The target is cysteine dioxygenase from Paenibacillus.

Target sequence: MNGFEMLERMPGLNGNESRKAASPRTLQRWLQEWQVPAEALRREAPLPQELPYGRKVLHHSEAMDVVLVHLPPGAQTWIHDHGRSVGCAFVLEGQLSNCIYSLDSYGFPQLKKKSVIDAHEWLLAPKRQIHQMRNEGEVRTVSLHVYAPALKGTRTFYAYEDALDFVI

Starting minibinder sequence: VSEELEKKQREFYEEMKKRIEKAAKEGPSQEALEELFKEVAEFAKKYGEGDQARRMIGELFSMIGELLAEINPPV

Here is the predicted structure of the unmutated complex.
Amino acid sequence: MNGFEMLERMPGLNGNESRKAASPRTLQRWLQEWQVPAEALRREAPLPQELPYGRKVLHHSEAMDVVLVHLPPGAQTWIHDHGRSVGCAFVLEGQLSNCIYSLDSYGFPQLKKKSVIDAHEWLLAPKRQIHQMRNEGEVRTVSLHVYAPALKGTRTFYAYEDALDFVI
Amino acid sequence: VSEELEKKQREFYEEMKKRIEKAAKEGPSQEALEELFKEVAEFAKKYGEGDQARRMIGELFSMIGELLAEINPPV
């Protein structure tokens, strides 16, 4: 049974449950109740295409996005928020560095906190949090992400020095 | 920051803002957006001195970044 077939059993994909405002811990609870099929999902890890990391949408509705992510060694996301959505991720393989930012008086991101999340551990993304994910290890990182409502209006941010050198 | 430099910065900001808004209406490619980003970065290197310029430049980067995120939403 692959991860797509098992996704139909995930709590929160039911229209009645998904209509309530979610919290990161509610999303975590839904993933825990679903018992994330880690082995199957690791086999479906997407290769990078246009981004420096792989991204595969497993489910999309207005209420929710479920996304499988693969960061090769050294890969990272943009510094970004999730618009109006909250999020939760489960690390299926490797390690994930989660970098939390705040904006300075000019609107540029400043690193505030960095956490390393190991395989089978959780990342909670509260509303409005600005973050960047990095794979600072030597093996791939695979993670499953859930966002509620579906991702829309995501903002990206660039450290001033990186922007000037066209590091985006 | 001289008044001459401030005028140049304001003019660049207004012109670039128009170009970004036009690109947004036309459904820009990632390549087109990256070129706009590069123009802003090059201007900032030469003429980006001062608090007000830094805020305007930051806003331009943010506008372009939002469009890039619509093409490939980050996680």

All structures and effects described here were predicted by computation and judged at the binding interface, not measured.

## Mutant 1: V75K

V75K ranked far lower than the starting design. The binder's C-terminal valine had nestled against target V69, M133 and Y147, with its backbone hydrogen-bonded to H80, H82, H131 and Y147. With lysine, the model could not place the binder with confidence. A long, charged side chain probably fits poorly in this partly hydrophobic pocket.

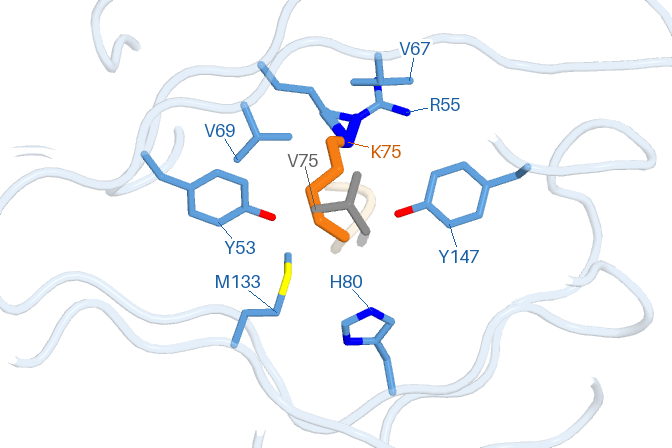
V75K is shown with the old side chain in gray, the new one in orange and target residues, including V69, M133 and Y147, in blue. The close-ups each come from a single predicted structure, whose polar contacts are dashed; some don't hold up in repeat predictions, and the text doesn't count them.

## Mutant 2: F37W+K45S

F37W+K45S was less likely to bind than the start, by the model. In binder helix 2, F37 had rested against target Y158, A163, F166 and I168. Tryptophan lost I168 but added a hydrogen bond to the A163 backbone. K45 had lain along target L164 and bonded to its backbone, whereas the short serine only grazed it. Either mutation could have been responsible.

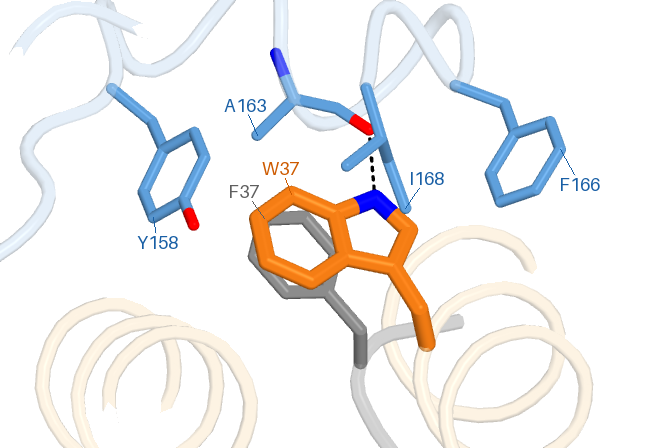
F37W is shown with target Y158, A163, F166 and I168.

## Mutant 3: G58N

G58N ranked far higher than the start and became the running best. The glycine, in binder helix 3, had scarcely reached target F108. Asparagine settled against G107 and F108 and hydrogen-bonded to the G107 backbone. It apparently filled an empty space with an amide suited to an exposed peptide group, outweighing the loss of a bond from binder R55 to the target S105 backbone.

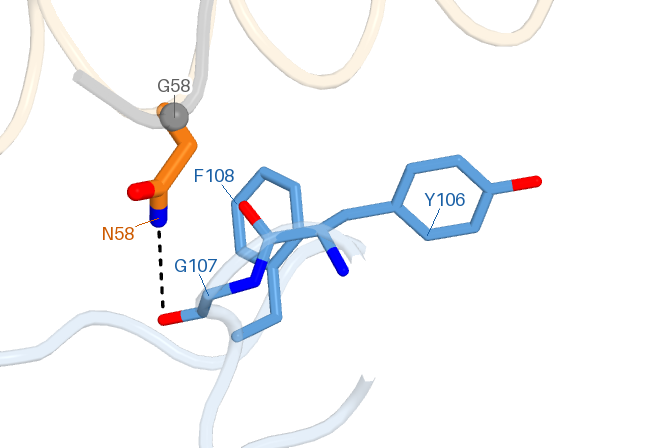
G58N is shown with target Y106, G107 and F108.

## Mutant 4: R55Y

R55Y ranked level with the running best and was not kept. At this helix 3 position, tyrosine leaned on target Y106 as arginine had, suggesting that the contact did not need a positive charge. Binder R54 gained a hydrogen bond to target Y160, with no evident benefit.

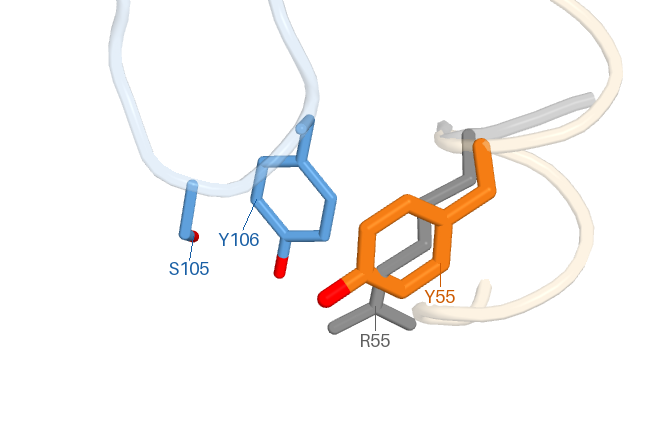
Binder mutation R55Y is shown with target S105 and Y106.

## Mutant 5: Q30S+E34D

The model rated Q30S+E34D less likely to bind than the running best. In helix 2, Q30 had only brushed target E50, while E34 had lain against F166. Neither shorter replacement held a lasting contact. Binder F37 also lost target I168, and A41 and K45 lost their side-chain contact with L164, although E42 gained V167. The helix may have sat less snugly, but the two mutations could not be separated.

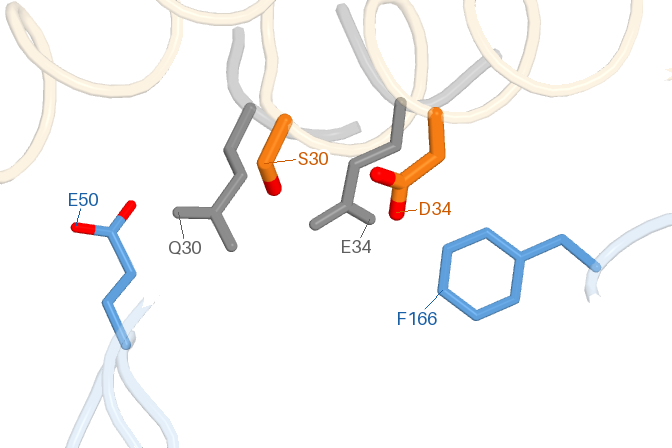
Q30S and E34D are shown with target E50 and F166.

## Mutant 6: L68E

L68E ranked higher and joined G58N in the running best. Leucine, late in helix 3, had rested on target W78. Glutamate kept that contact and added a hydrogen bond to it, so a side chain offering both a carbon stem and a polar tip seemed to suit the site.

Other contacts shifted too. Binder A41 gained target V167, and N58 gained Y106, while E34 left F166, F37 left I168, and G65 lost its backbone bond to T156. The new hydrogen bond may therefore have been only part of the reason.

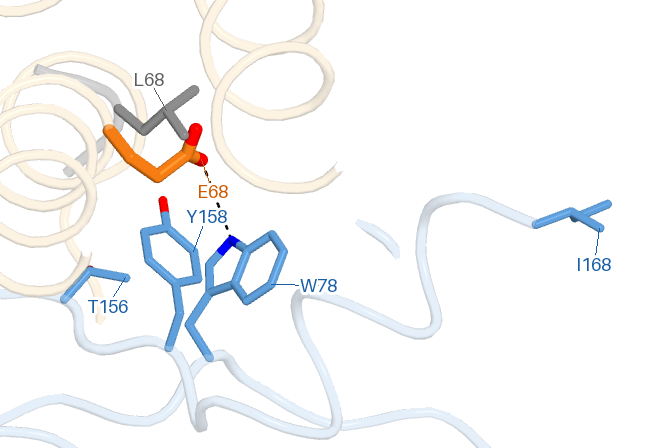
L68E is shown with target W78, T156, Y158 and I168.

## Mutant 7: R55K+I64A

R55K+I64A fell far below the running best in rank. Both positions were in helix 3. Lysine preserved the contact with target Y106, but alanine no longer reached Y158 as I64 had. Binder F61 also lost Y158, F37 lost A163, and A41 lost V167. Since position 55 had already tolerated tyrosine, removing hydrophobic bulk at 64 was the likelier cause, though it was not tested alone.

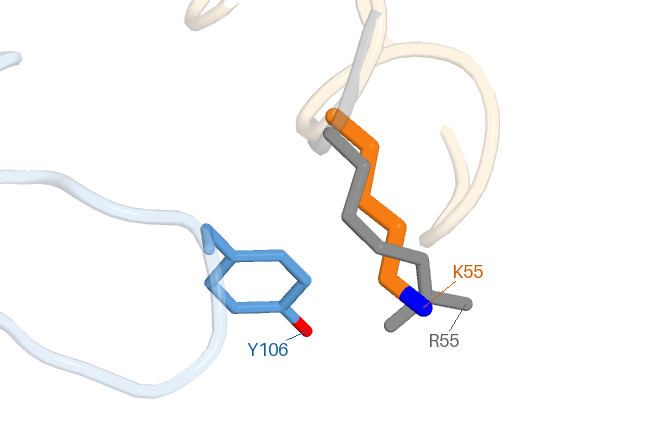
Binder mutation R55K is shown with target Y106.

## Mutant 8: R55Y

R55Y, now added to G58N+L68E, left the predicted likelihood of binding about unchanged and was not carried forward. The tyrosine ring again took over arginine's contact with target Y106, and nothing else shifted notably. An aromatic side chain was thus acceptable here in both backgrounds, without offering an advantage.

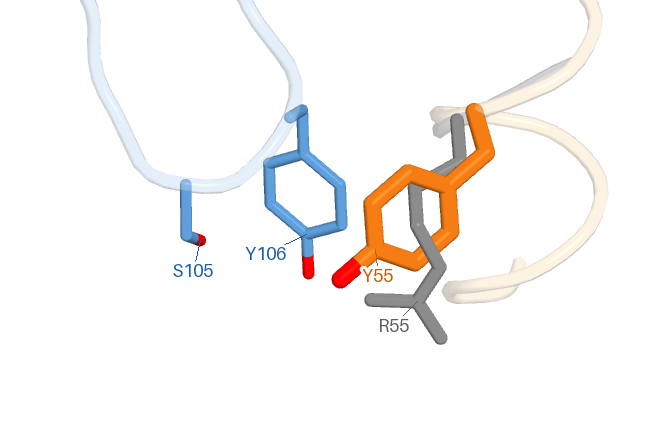
Binder mutation R55Y is shown beside target S105 and Y106.

## Mutant 9: E42R+A69P

E42R+A69P was more likely to bind, by the model, and both mutations entered the running best. Each new residue kept its predecessor's partner: target V167 for R42 in helix 2, and target R155 for P69 at the end of helix 3.

The gains lay elsewhere. Binder K45 bonded to the target L164 backbone, S62 bonded to R155, and G65 formed a backbone-to-backbone hydrogen bond with T156. Binder P73 gave up its backbone bond to target R55. Proline may have adjusted the end of the helix, or the charge reversal may have suited the target's acidic C-terminal stretch, but neither mutation could be credited alone.

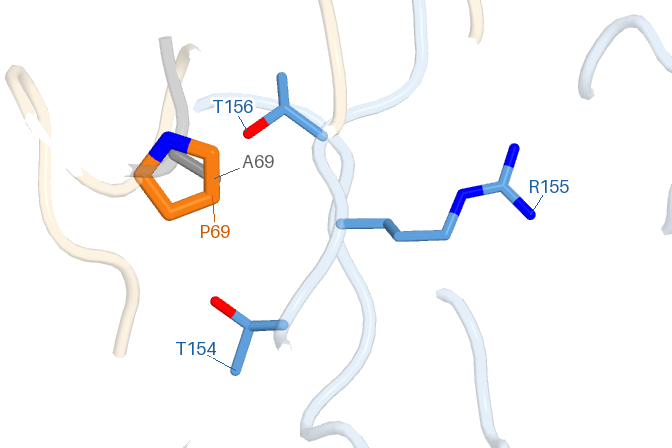
A69P is shown with target T154, R155 and T156.

## Mutant 10: F61W

With F61W, the design ranked lower than the running best. In the middle of helix 3, phenylalanine had fitted among target F108, Y158 and A163. Tryptophan kept F108 and A163 but exchanged Y158 for Y160. Helix 2 contacts also rearranged, with binder F37 trading target F166 for I168, and K38 and A41 losing V167. The larger ring probably disturbed an already well-filled hydrophobic patch.

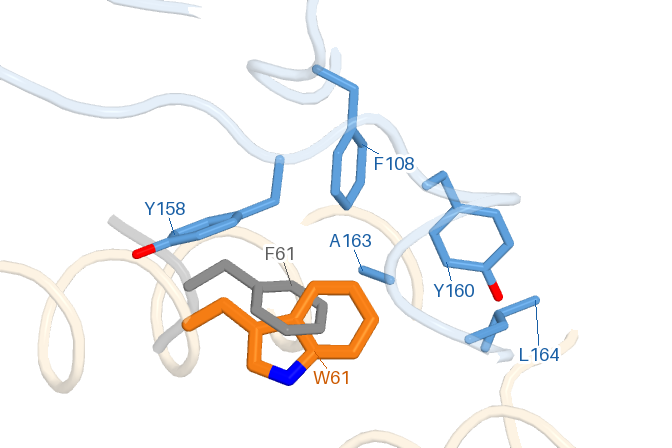
F61W is shown with target F108, Y158, Y160, A163 and L164.

## Mutant 11: E66Q

E66Q made no real difference to the ranking, and the running best stood. The helix 3 glutamate had lain against target R155, which glutamine only skimmed. Although an acid beside an arginine can be attractive, neither the charge nor the close contact appeared to contribute much here.

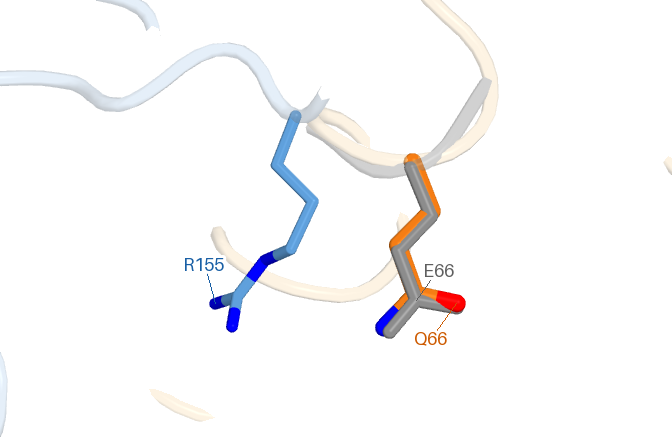
E66Q is shown with target R155.

## Mutant 12: R54Y+E66V

By the model, R54Y+E66V was about as likely to bind as the running best, and it was set aside. Tyrosine occupied arginine's place in helix 3, against target Y106, F108 and Y160, while valine lost touch with R155. Binder R55 and V75 gained hydrogen bonds to target S105 and H131, respectively, and A44 lost L164. Both positions looked tolerant, although opposing effects could have cancelled.

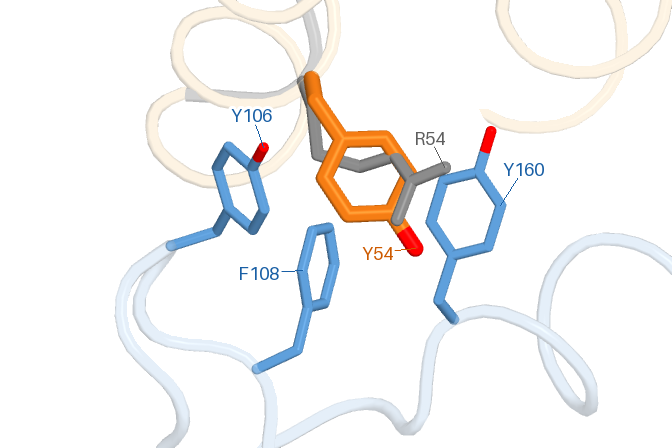
R54Y is shown with target Y106, F108 and Y160.

## Mutant 13: R55N

R55N ranked alongside the running best without replacing it. The shorter asparagine made only glancing contact with target S105 and Y106. Binder V75 gained a backbone bond to target H131, and A44 lost L164. Even arginine's close contact with Y106 therefore seemed dispensable.

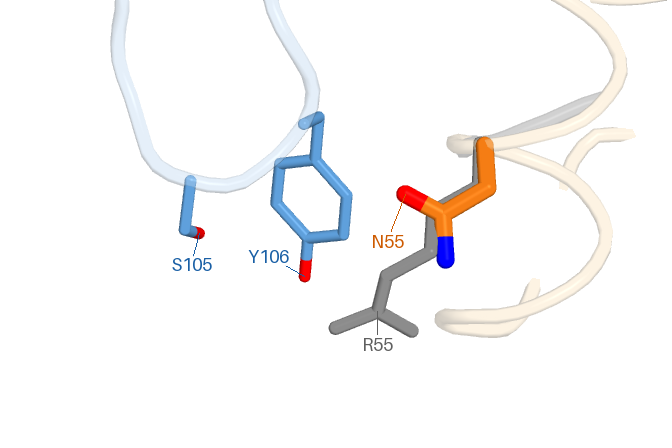
Binder mutation R55N is shown with target S105 and Y106.

## Mutant 14: K45Q+N72T

K45Q+N72T was far less likely to bind than the running best, according to the model. Binder K45 had hydrogen-bonded to the backbones of target L164 and V167, but glutamine hardly reached either. Binder K38 and A41 also lost V167, and A44 lost L164. In the binder's tail, threonine retained the contacts of N72 with target L51 and W78.

The losses pointed toward K45, whose long side chain and amino group suit backbone carbonyls. That remained an inference, because both K45 replacements came paired with another mutation.

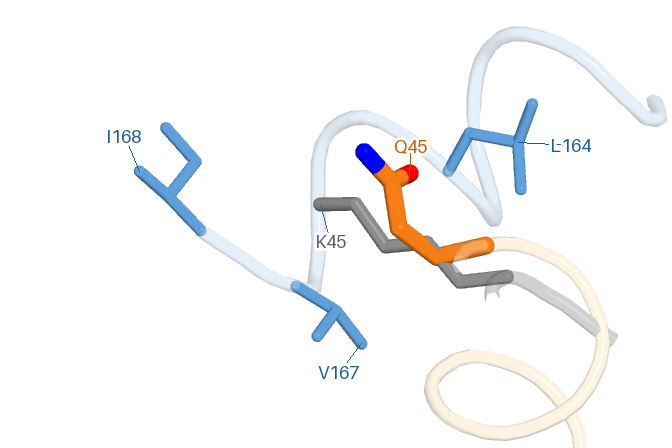
K45Q is shown with target L164, V167 and I168.

## Mutant 15: R54M

For R54M, the ranking was essentially unchanged, so arginine stayed. Methionine lay against target Y106, F108 and Y160 just as arginine had, and only the contact of binder A44 with L164 was lost. Together with the earlier tyrosine, this suggested that these aromatic rings needed a sizeable side chain to cover them more than they needed a charge.

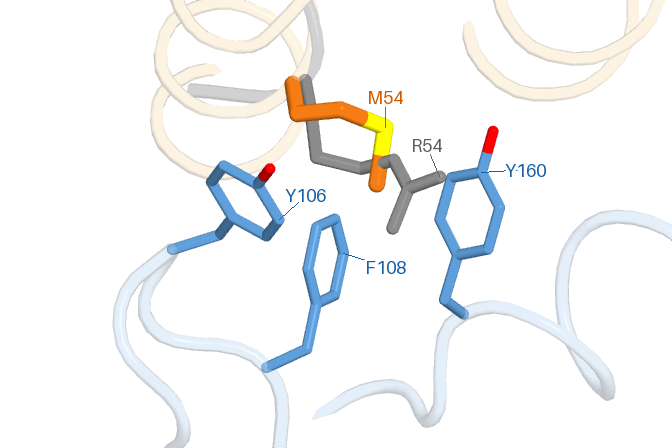
R54M is shown with target Y106, F108 and Y160.

## Mutant 16: E66T

E66T ranked neither higher nor lower to any clear degree and was not adopted. Threonine maintained the contact with target R155, while binder A44 again lost L164. Glutamine, valine and threonine had now all been tolerated at 66, whether or not they stayed close to R155.

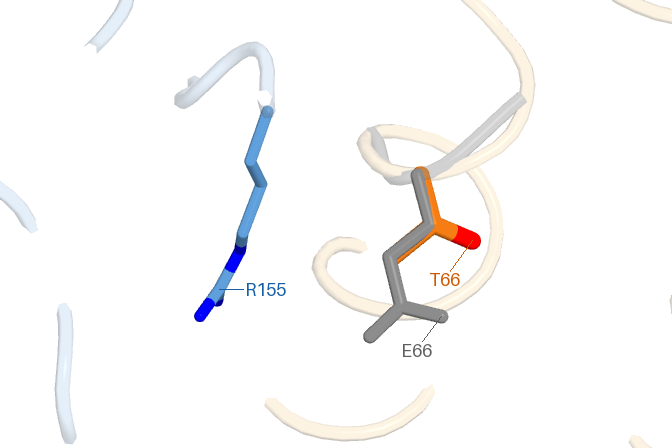
E66T is shown with target R155.

## Mutant 17: I64W

I64W ranked below the running best. Tryptophan still met target Y158, and binder I57 gained F108 and Y160. In helix 2, however, R42 lost target V167, A44 lost L164, and K45 lost its bond to the L164 backbone. As at position 61, extra bulk in helix 3 may have unsettled the neighboring helix's hold on the target.

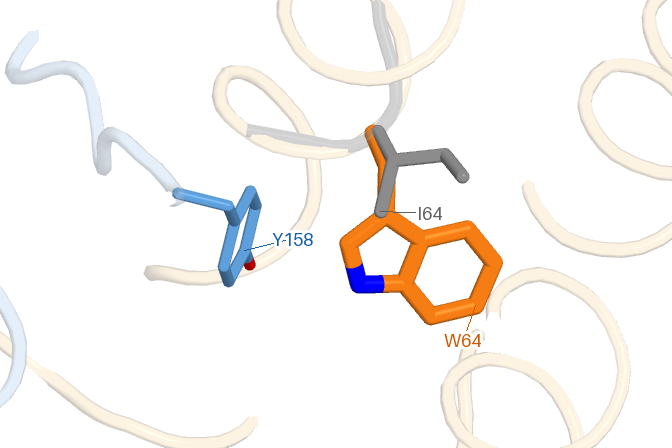
I64W is shown with target Y158.

## The final design

The best design carried E42R+G58N+L68E+A69P. It ranked far higher than the start, and its interface was predicted with confidence.

Final sequence: VSEELEKKQREFYEEMKKRIEKAAKEGPSQEALEELFKEVARFAKKYGEGDQARRMINELFSMIGELEPEINPPV

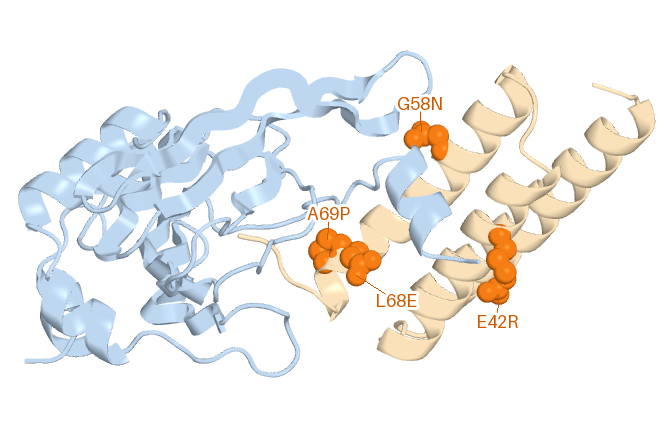
The final complex is shown with the target in pale blue, the binder in pale orange and the side chains that differ from the start as orange spheres.

## What this target wants

The predictions favor a compact hydrophobic residue at the binder's C-terminus. V75 sat among target Y53, R55, V69 and M133, with its backbone bonded to H82 and Y147. Lysine, the only alternative tried, was strongly disfavored.

Around target Y158 and A163, they favor hydrophobic side chains of the existing size: F37, F61 and I64. Tryptophan at 61 or 64 lowered the rank, as did paired mutations that included tryptophan at 37 or alanine at 64.

They also favor polar groups that reach a specific partner. N58, bonded to the target G107 backbone, gave the clearest gain from a single mutation. E68 helped too, although its hydrogen bond went to target Y158 in the final model rather than W78. K45 appears worth keeping for the backbones of L164 and V167, and R42 and P69 are supported only as a pair. Shortening binder residues 30 and 34 together was disfavored.

Binder positions 54, 55 and 66 offered the most freedom. Large side chains, charged or not, served at 54, while 55 and 66 accepted varied sizes and chemistries with little change in predicted binding.